# A nanobody against UPF0225 protein XC_4246

The target is UPF0225 protein XC_4246 from Xanthomonas campestris pv. campestris.

Target sequence: MSPSTPTDPCPCGRAAGYAQCCGQYHAGAAAPDAETLMRARYSAYVRRNVDYLLASWHPSTRPAELALDEGGRTTWLGLNVQRAIATGADTAEVVFLARYRIGGGSAVRMTEHSRFVREDGHWYYLDAR

Starting nanobody, numbered sequentially: QLQLVESGGGLVQAGGSMRLSCAASGSISSYAIGWHRQAPGKQRELVAAIYGGATSYDDSVKGRFTISRDNTKNTVYLQMNSLKVEDTAVYYCARSYEFPGSWNYWGQGTQVTVSS

Here is the predicted structure of the unmutated complex.
């Protein structure tokens, strides 16, 4: 039986359903590059997937525990990846803009410059510059 | 280890004003700082956030609360005006790790009690 057309678009903004996009990485596939990992991490924030966020965080910077949006107040409005920059064979950076709001408040834009490292074939989020 | 310490809470009559402070032991200039509150029996909820020069507010406090930052003192403030009984809660500040949805470094909180 062929899969039906997805009705659950991926939060990361790529033109695909969640299951065929970031969902595969949440299910265990290794992200092939830092941009894809960053998109998968954004989607994990949207879907409140704490386990993926912690697992994809580099151990040297990983928080011991992570409390996400306990009251459901944050609405994620979109992601725009601006640049993905190789900084070495196993290091990369991603510059992106995300939009969000609290409750019924006004949309706010944030820009972040995130660092990533690859170890043993897996990309990890390190920190923001 | 970054520490955030809230202060400035207390008892205030409805209609009154109060300013909360969140003092950081280290740099907060590149991160979102959020004020959260937890009323008895309720989940802790984000009510205001500041990231760089941008501020955001929940509708229940918009126009009454103002978040601001003094980077020279590593301190974030919450000015609360026109207080209502429903604003009664323990107020916490926290810093984001990556997105302003991944709050950590919670302080111990400061109680705000609004009496009618």

All structures here are computed, and every verdict on binding comes from prediction rather than measurement.

## CDR2, CDR3 and the target's strands

Problem 1. What does Y51G/P100V do to the binder's affinity?

Solution. Predicted affinity rises greatly, and this mutant becomes the baseline. In CDR2, Gly51 gives up tyrosine's packing on target Met110 and its hydrogen bond to Thr111, while binder Gly52 gains a backbone-to-backbone bond with that threonine. In CDR3, Val100 keeps proline's contacts with target Trp76, Tyr100 and Met110. This mutant alone cannot separate the two swaps.

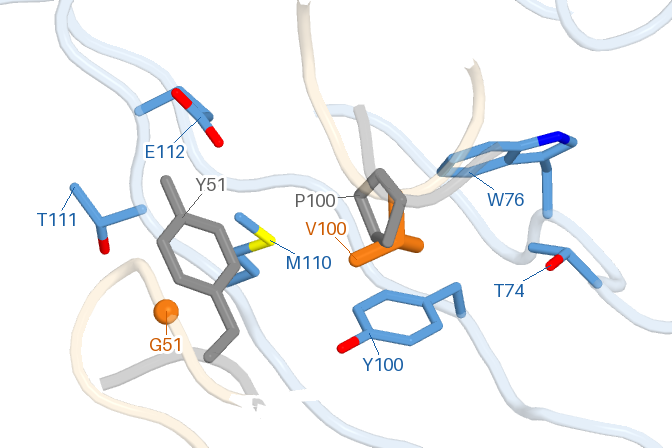
Y51G/P100V near target Trp76, Tyr100, Met110 and Thr111, with old side chains gray, new ones orange and target residues blue. Dashes in these pictures mark polar contacts in a single prediction; the description keeps to bonds found in a majority of the models.

Problem 2. Does S56D/E98Y make a better binder?

Solution. No, it is predicted to be far worse, with no reliable placement on the target. Binder Ser56 had nestled against target Tyr100, Ile102 and Val108, a patch probably unsuited to a charge. Replacing binder Glu98 also removes its salt bridge to target Arg41.

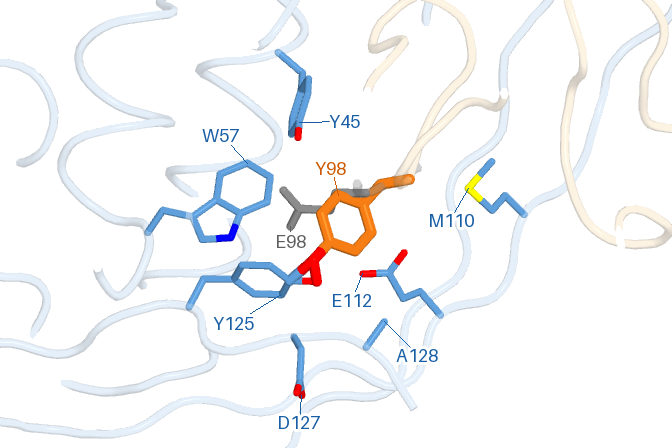
E98Y near target Tyr45, Glu112 and Tyr125.

Problem 3. Is V100M harmful or helpful to the complex?

Solution. Very harmful, in the model. Methionine leaves valine's partners, target Trp76 and Met110, for Ile102 and Val108, while staying against Tyr100. The binder shifts and loses its Gly52 backbone bond, suggesting that methionine is too long here.

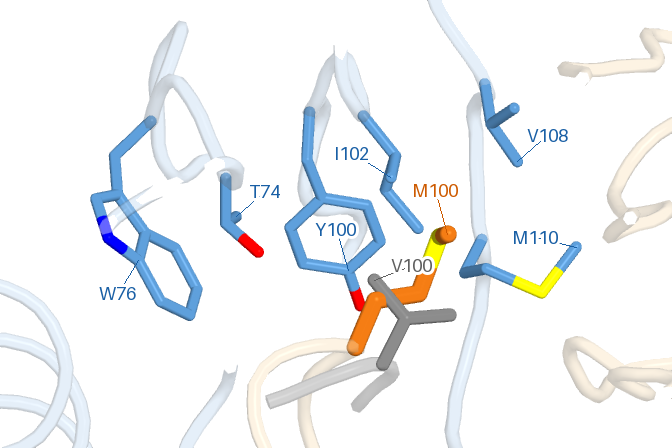
V100M among target Trp76, Tyr100, Ile102 and Val108.

Problem 4. Will the target be bound less tightly after Y97W/G101D?

Solution. Yes, much weaker binding is expected. In CDR3, Trp97 retains target Trp57 and Pro63 but loses Leu66. Asp101 hydrogen-bonds to target Trp76, which glycine only grazed, while CDR1 loses target Ala128 and Arg129. Either larger residue might disturb the fit.

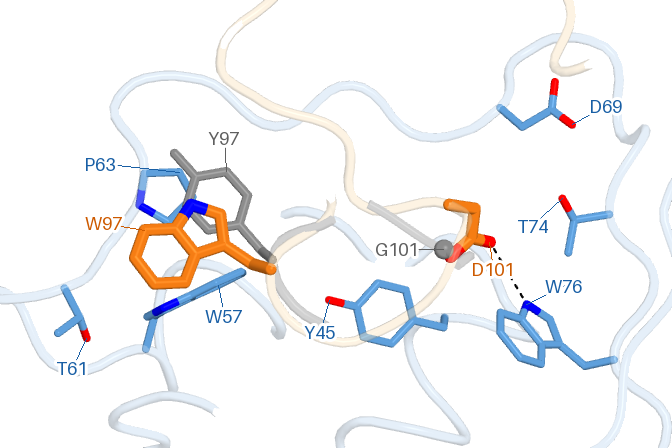
Y97W/G101D near target Trp57, Pro63 and Trp76.

Problem 5. Does G51S improve complementarity at the interface?

Solution. No, predicted binding worsens. Like glycine, serine hardly reaches target Met110, yet the binder's Gly52 backbone bond disappears, Phe99 loses target Ala98, and Val100 loses target Trp76. Glycine may permit a backbone shape that even a small side chain disfavors.

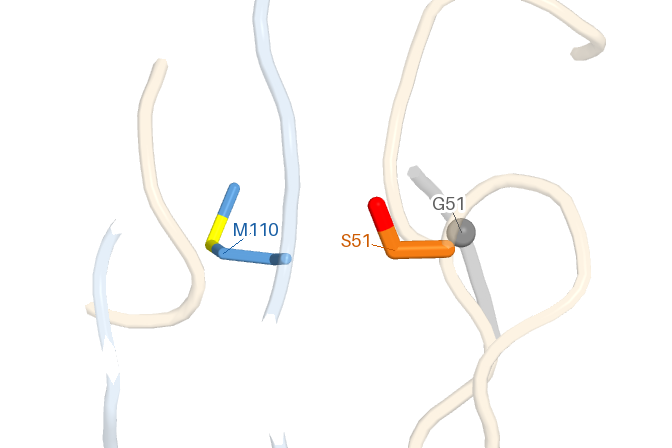
G51S beside target Met110.

## The charged contacts and the aromatic pocket

Problem 6. How does T55M/D58A affect affinity?

Solution. Predicted affinity falls sharply, and no convincing complex emerges. In CDR2, Thr55 had only brushed target Val108, whereas Asp58 had formed a salt bridge with target Arg73 and rested on Ile102. Losing that bridge is a plausible cause, though methionine may contribute.

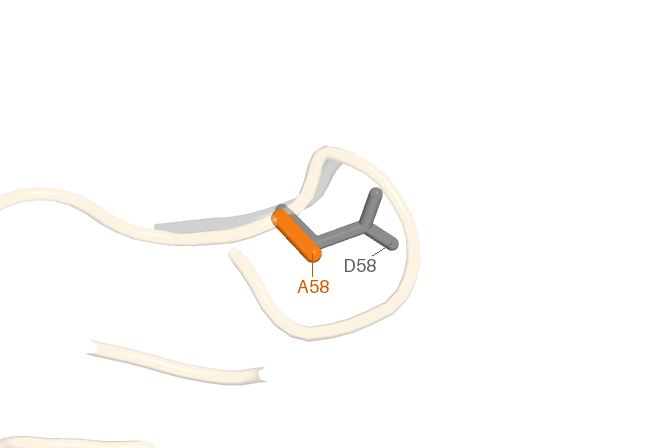
D58A, with the old binder overlaid on the new pose and no target residue close enough to draw.

Problem 7. Is the binder better with A49V/F99M?

Solution. No, it is modelled as far worse. Val49 in CDR2 makes firmer contact with target Ile102. Binder Phe99 had occupied a pocket of target Tyr42, Tyr45, Trp76, Phe96 and Ala98; methionine trades Ala98 for Met110. The binder's Gly52 bond also goes. A ring probably suits these aromatic walls better, but neither swap is isolated.

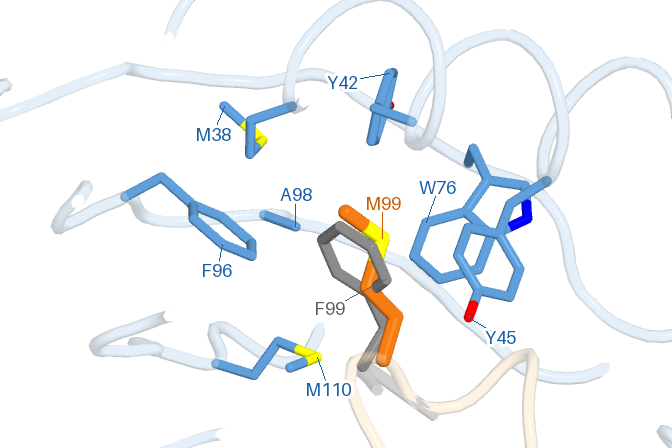
F99M among target Tyr42, Tyr45, Trp76 and Phe96.

Problem 8. Does Y31N/D58V help or harm the complex?

Solution. The predicted harm is large, and the binder's position becomes uncertain. The swaps remove a CDR1 ring that lay on target Ala128 and the charge that paired with target Arg73. Either loss could matter.

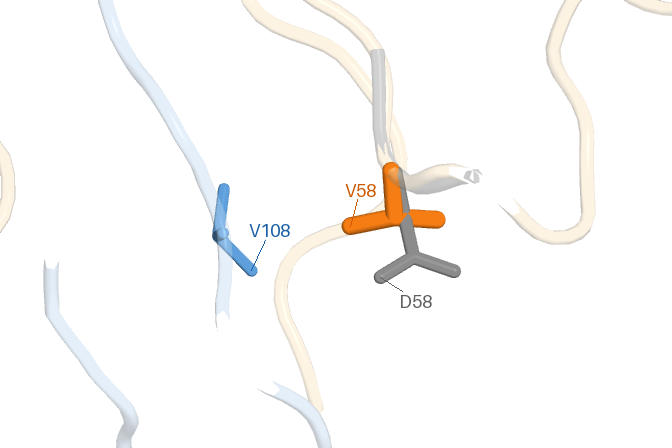
D58V near target Val108, with the old binder overlaid on the new pose.

Problem 9. Will E98I/V100E loosen the hold on the target?

Solution. Yes, greatly, according to the model, which finds no dependable binding arrangement. Isoleucine cannot replace glutamate's bonds to target Arg41 and Tyr45, and Glu100 brings a charge to where valine met target Trp76 and Met110. Both look chemically mismatched.

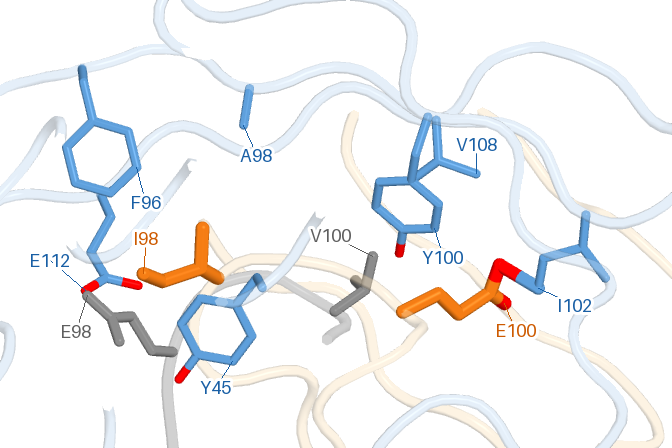
E98I/V100E near target Tyr45, Phe96 and Tyr100.

Problem 10. Does G51Y improve the fit?

Solution. No, computed binding worsens. The restored tyrosine lies against target Met110 and hydrogen-bonds to Thr111 and Glu112, but the binder loses its Gly52 backbone bond and CDR1 packing. This reversal shows that glycine itself contributes to the baseline's advantage.

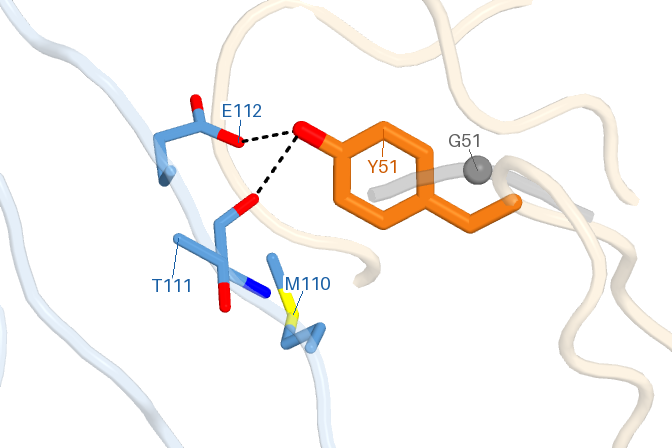
G51Y beside target Met110, Thr111 and Glu112.

Problem 11. What does F99Y do to affinity?

Solution. It lowers predicted affinity. The ring keeps its aromatic neighbors but loses target Ala98, gaining packing and a backbone hydrogen bond with target Glu112. The added hydroxyl may be awkward to accommodate in this largely nonpolar pocket.

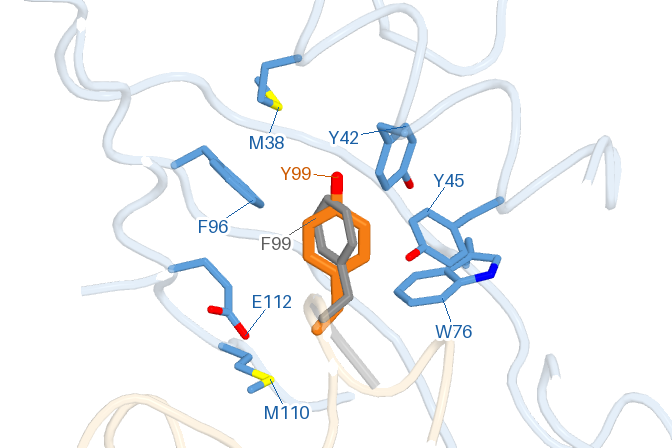
F99Y among target Tyr42, Trp76, Phe96 and Glu112.

Problem 12. Does D58L/F99W yield a better binder?

Solution. No, a far worse one is predicted, without a trustworthy pose. Leucine cannot form the salt bridge to target Arg73, and tryptophan may overfill phenylalanine's pocket. Their shares of the damage are unknown.

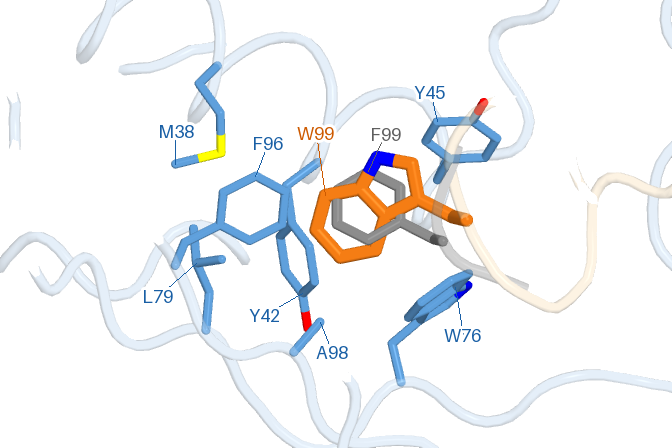
F99W near target Tyr42, Trp76, Leu79 and Phe96.

## The target's loops and C-terminus

Problem 13. Is A54W/S102W harmful or helpful?

Solution. It is predicted to be very harmful. In CDR2, Trp54 reaches target Ile102, Val108 and Arg109, where alanine only skimmed Arg109. In CDR3, Trp102 spreads beyond serine's partners, target Tyr45 and Leu66, onto residues including Arg48 and Trp76. The binder shifts and loses its Gly52 bond, so the bulk apparently displaces a better arrangement.

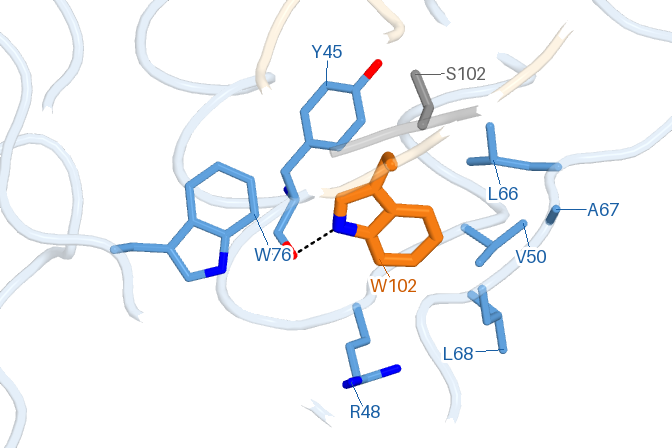
S102W near target Tyr45, Arg48, Leu66 and Trp76.

Problem 14. Will the target be held less tightly after Y31W?

Solution. Yes, far less tightly in the prediction. The larger ring keeps target Ala128 and adds Glu112 and Arg129, but binder Ser30 loses that arginine. Binder Gly52 switches its backbone bond from target Thr111 to Arg109, suggesting that CDR2 slips along the strand.

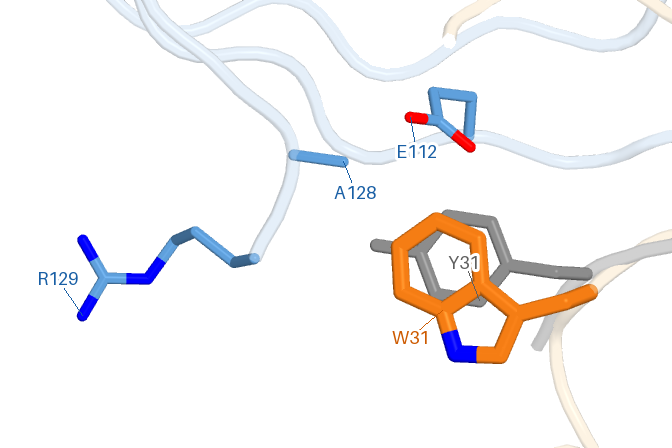
Y31W near target Glu112, Ala128 and Arg129, with the old binder overlaid on the new pose.

Problem 15. Does S30D/G51M improve complementarity?

Solution. No, modelled binding worsens. Despite its opposite charge, Asp30 fails to keep serine's contact with target Arg129. Met51 leans on target Met110, but the binder's Gly52 bond vanishes, as it does with serine or tyrosine at position 51.

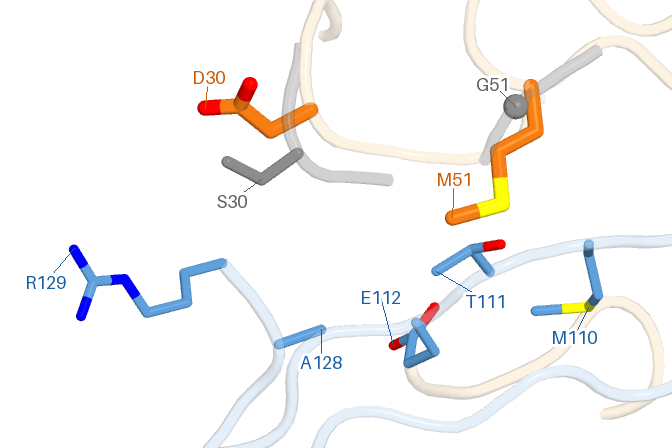
S30D/G51M near target Met110, Thr111 and Arg129.

## Around target Tyr45 and Tyr100

Problem 16. What happens to affinity with S56A/S102A?

Solution. It is predicted to rise, and this mutant becomes the baseline. Both serines' hydrogen bonds go, but their packing remains: Ala56 on target Tyr100, Ile102 and Val108, and Ala102 on target Tyr45 and Leu66. Binder Ala54 also gains target Val108. Perhaps one or both hydroxyls cost more to bury than their bonds repay.

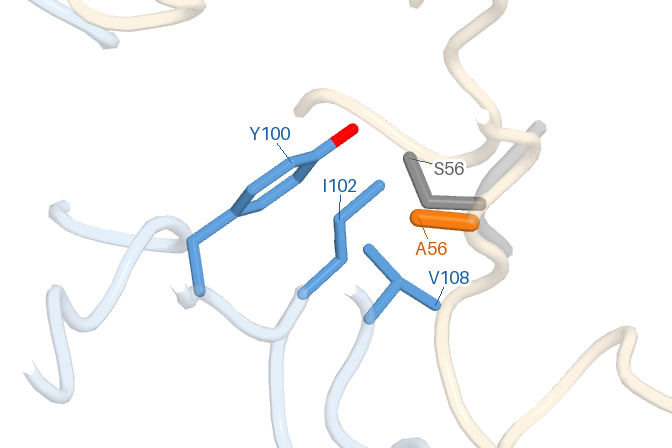
S56A against target Tyr100, Ile102 and Val108.

Problem 17. Does A102G make a better binder?

Solution. Yes, slightly, by prediction, and the swap joins the baseline. Glycine gives up alanine's packing on target Tyr45 and Leu66 and merely grazes Ala67 and Leu68. These contacts do not explain the gain.

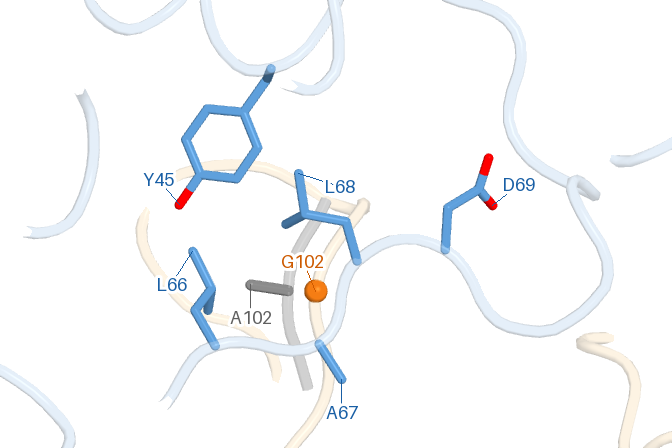
A102G near target Tyr45, Leu66, Ala67 and Leu68.

Problem 18. Is Y97I/F99Y harmful or helpful to the complex?

Solution. Harmful, as modelled. Ile97 loses tyrosine's contact with target Leu66, Tyr99 again loses target Ala98, and binder Val100 leaves target Trp76. Since F99Y is unfavorable alone in an earlier baseline, isoleucine's own effect is unclear.

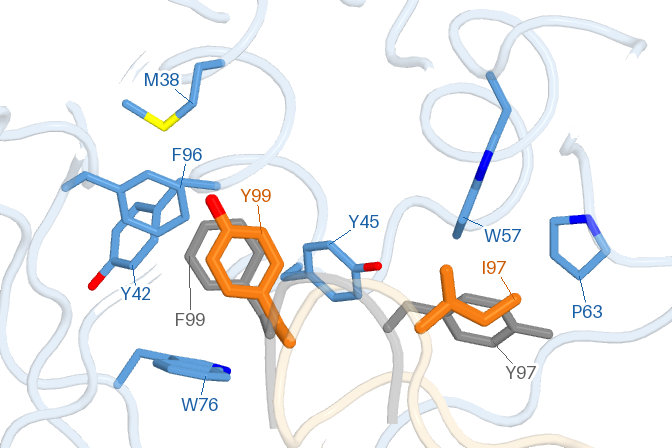
Y97I/F99Y near target Trp57, Pro63, Trp76 and Phe96.

## The whole interface

The best design carries Y51G/S56A/P100V/S102G and is predicted to bind far better than the starting nanobody.

Final sequence: QLQLVESGGGLVQAGGSMRLSCAASGSISSYAIGWHRQAPGKQRELVAAIGGGATAYDDSVKGRFTISRDNTKNTVYLQMNSLKVEDTAVYYCARSYEFVGGWNYWGQGTQVTVSS

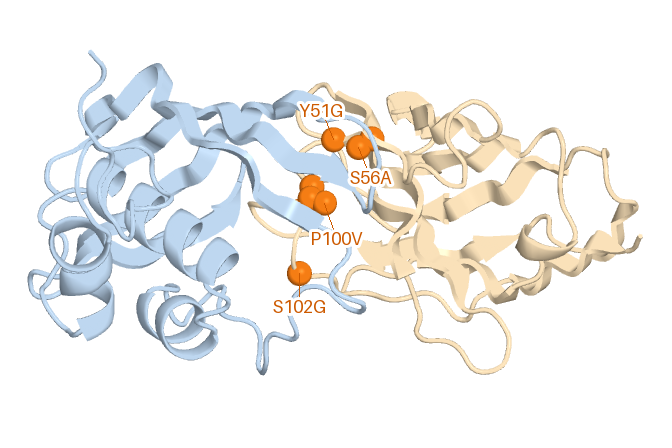
The final complex, with the target pale blue, the binder pale orange and side chains that differ from the start as orange spheres.

The predictions favor a CDR3 with Phe99 in the target's aromatic pocket, compact Val100 against target Trp76 and Met110, and Tyr97 across target Trp57, Pro63 and Leu66. They also favor keeping binder Asp58 and Glu98 opposite target Arg73 and Arg41, respectively, although the evidence for positions 58, 97 and 98 comes only from paired swaps.

Elsewhere they favor small binder residues: Gly51, which appears to let Gly52 pair with target Thr111, Gly102 by a slight margin, and possibly Ala56. They argue against extra bulk at binder positions 31 and 100, a hydroxyl on the ring at 99, and new side-chain contacts that come at the expense of the backbone pairing with target Thr111.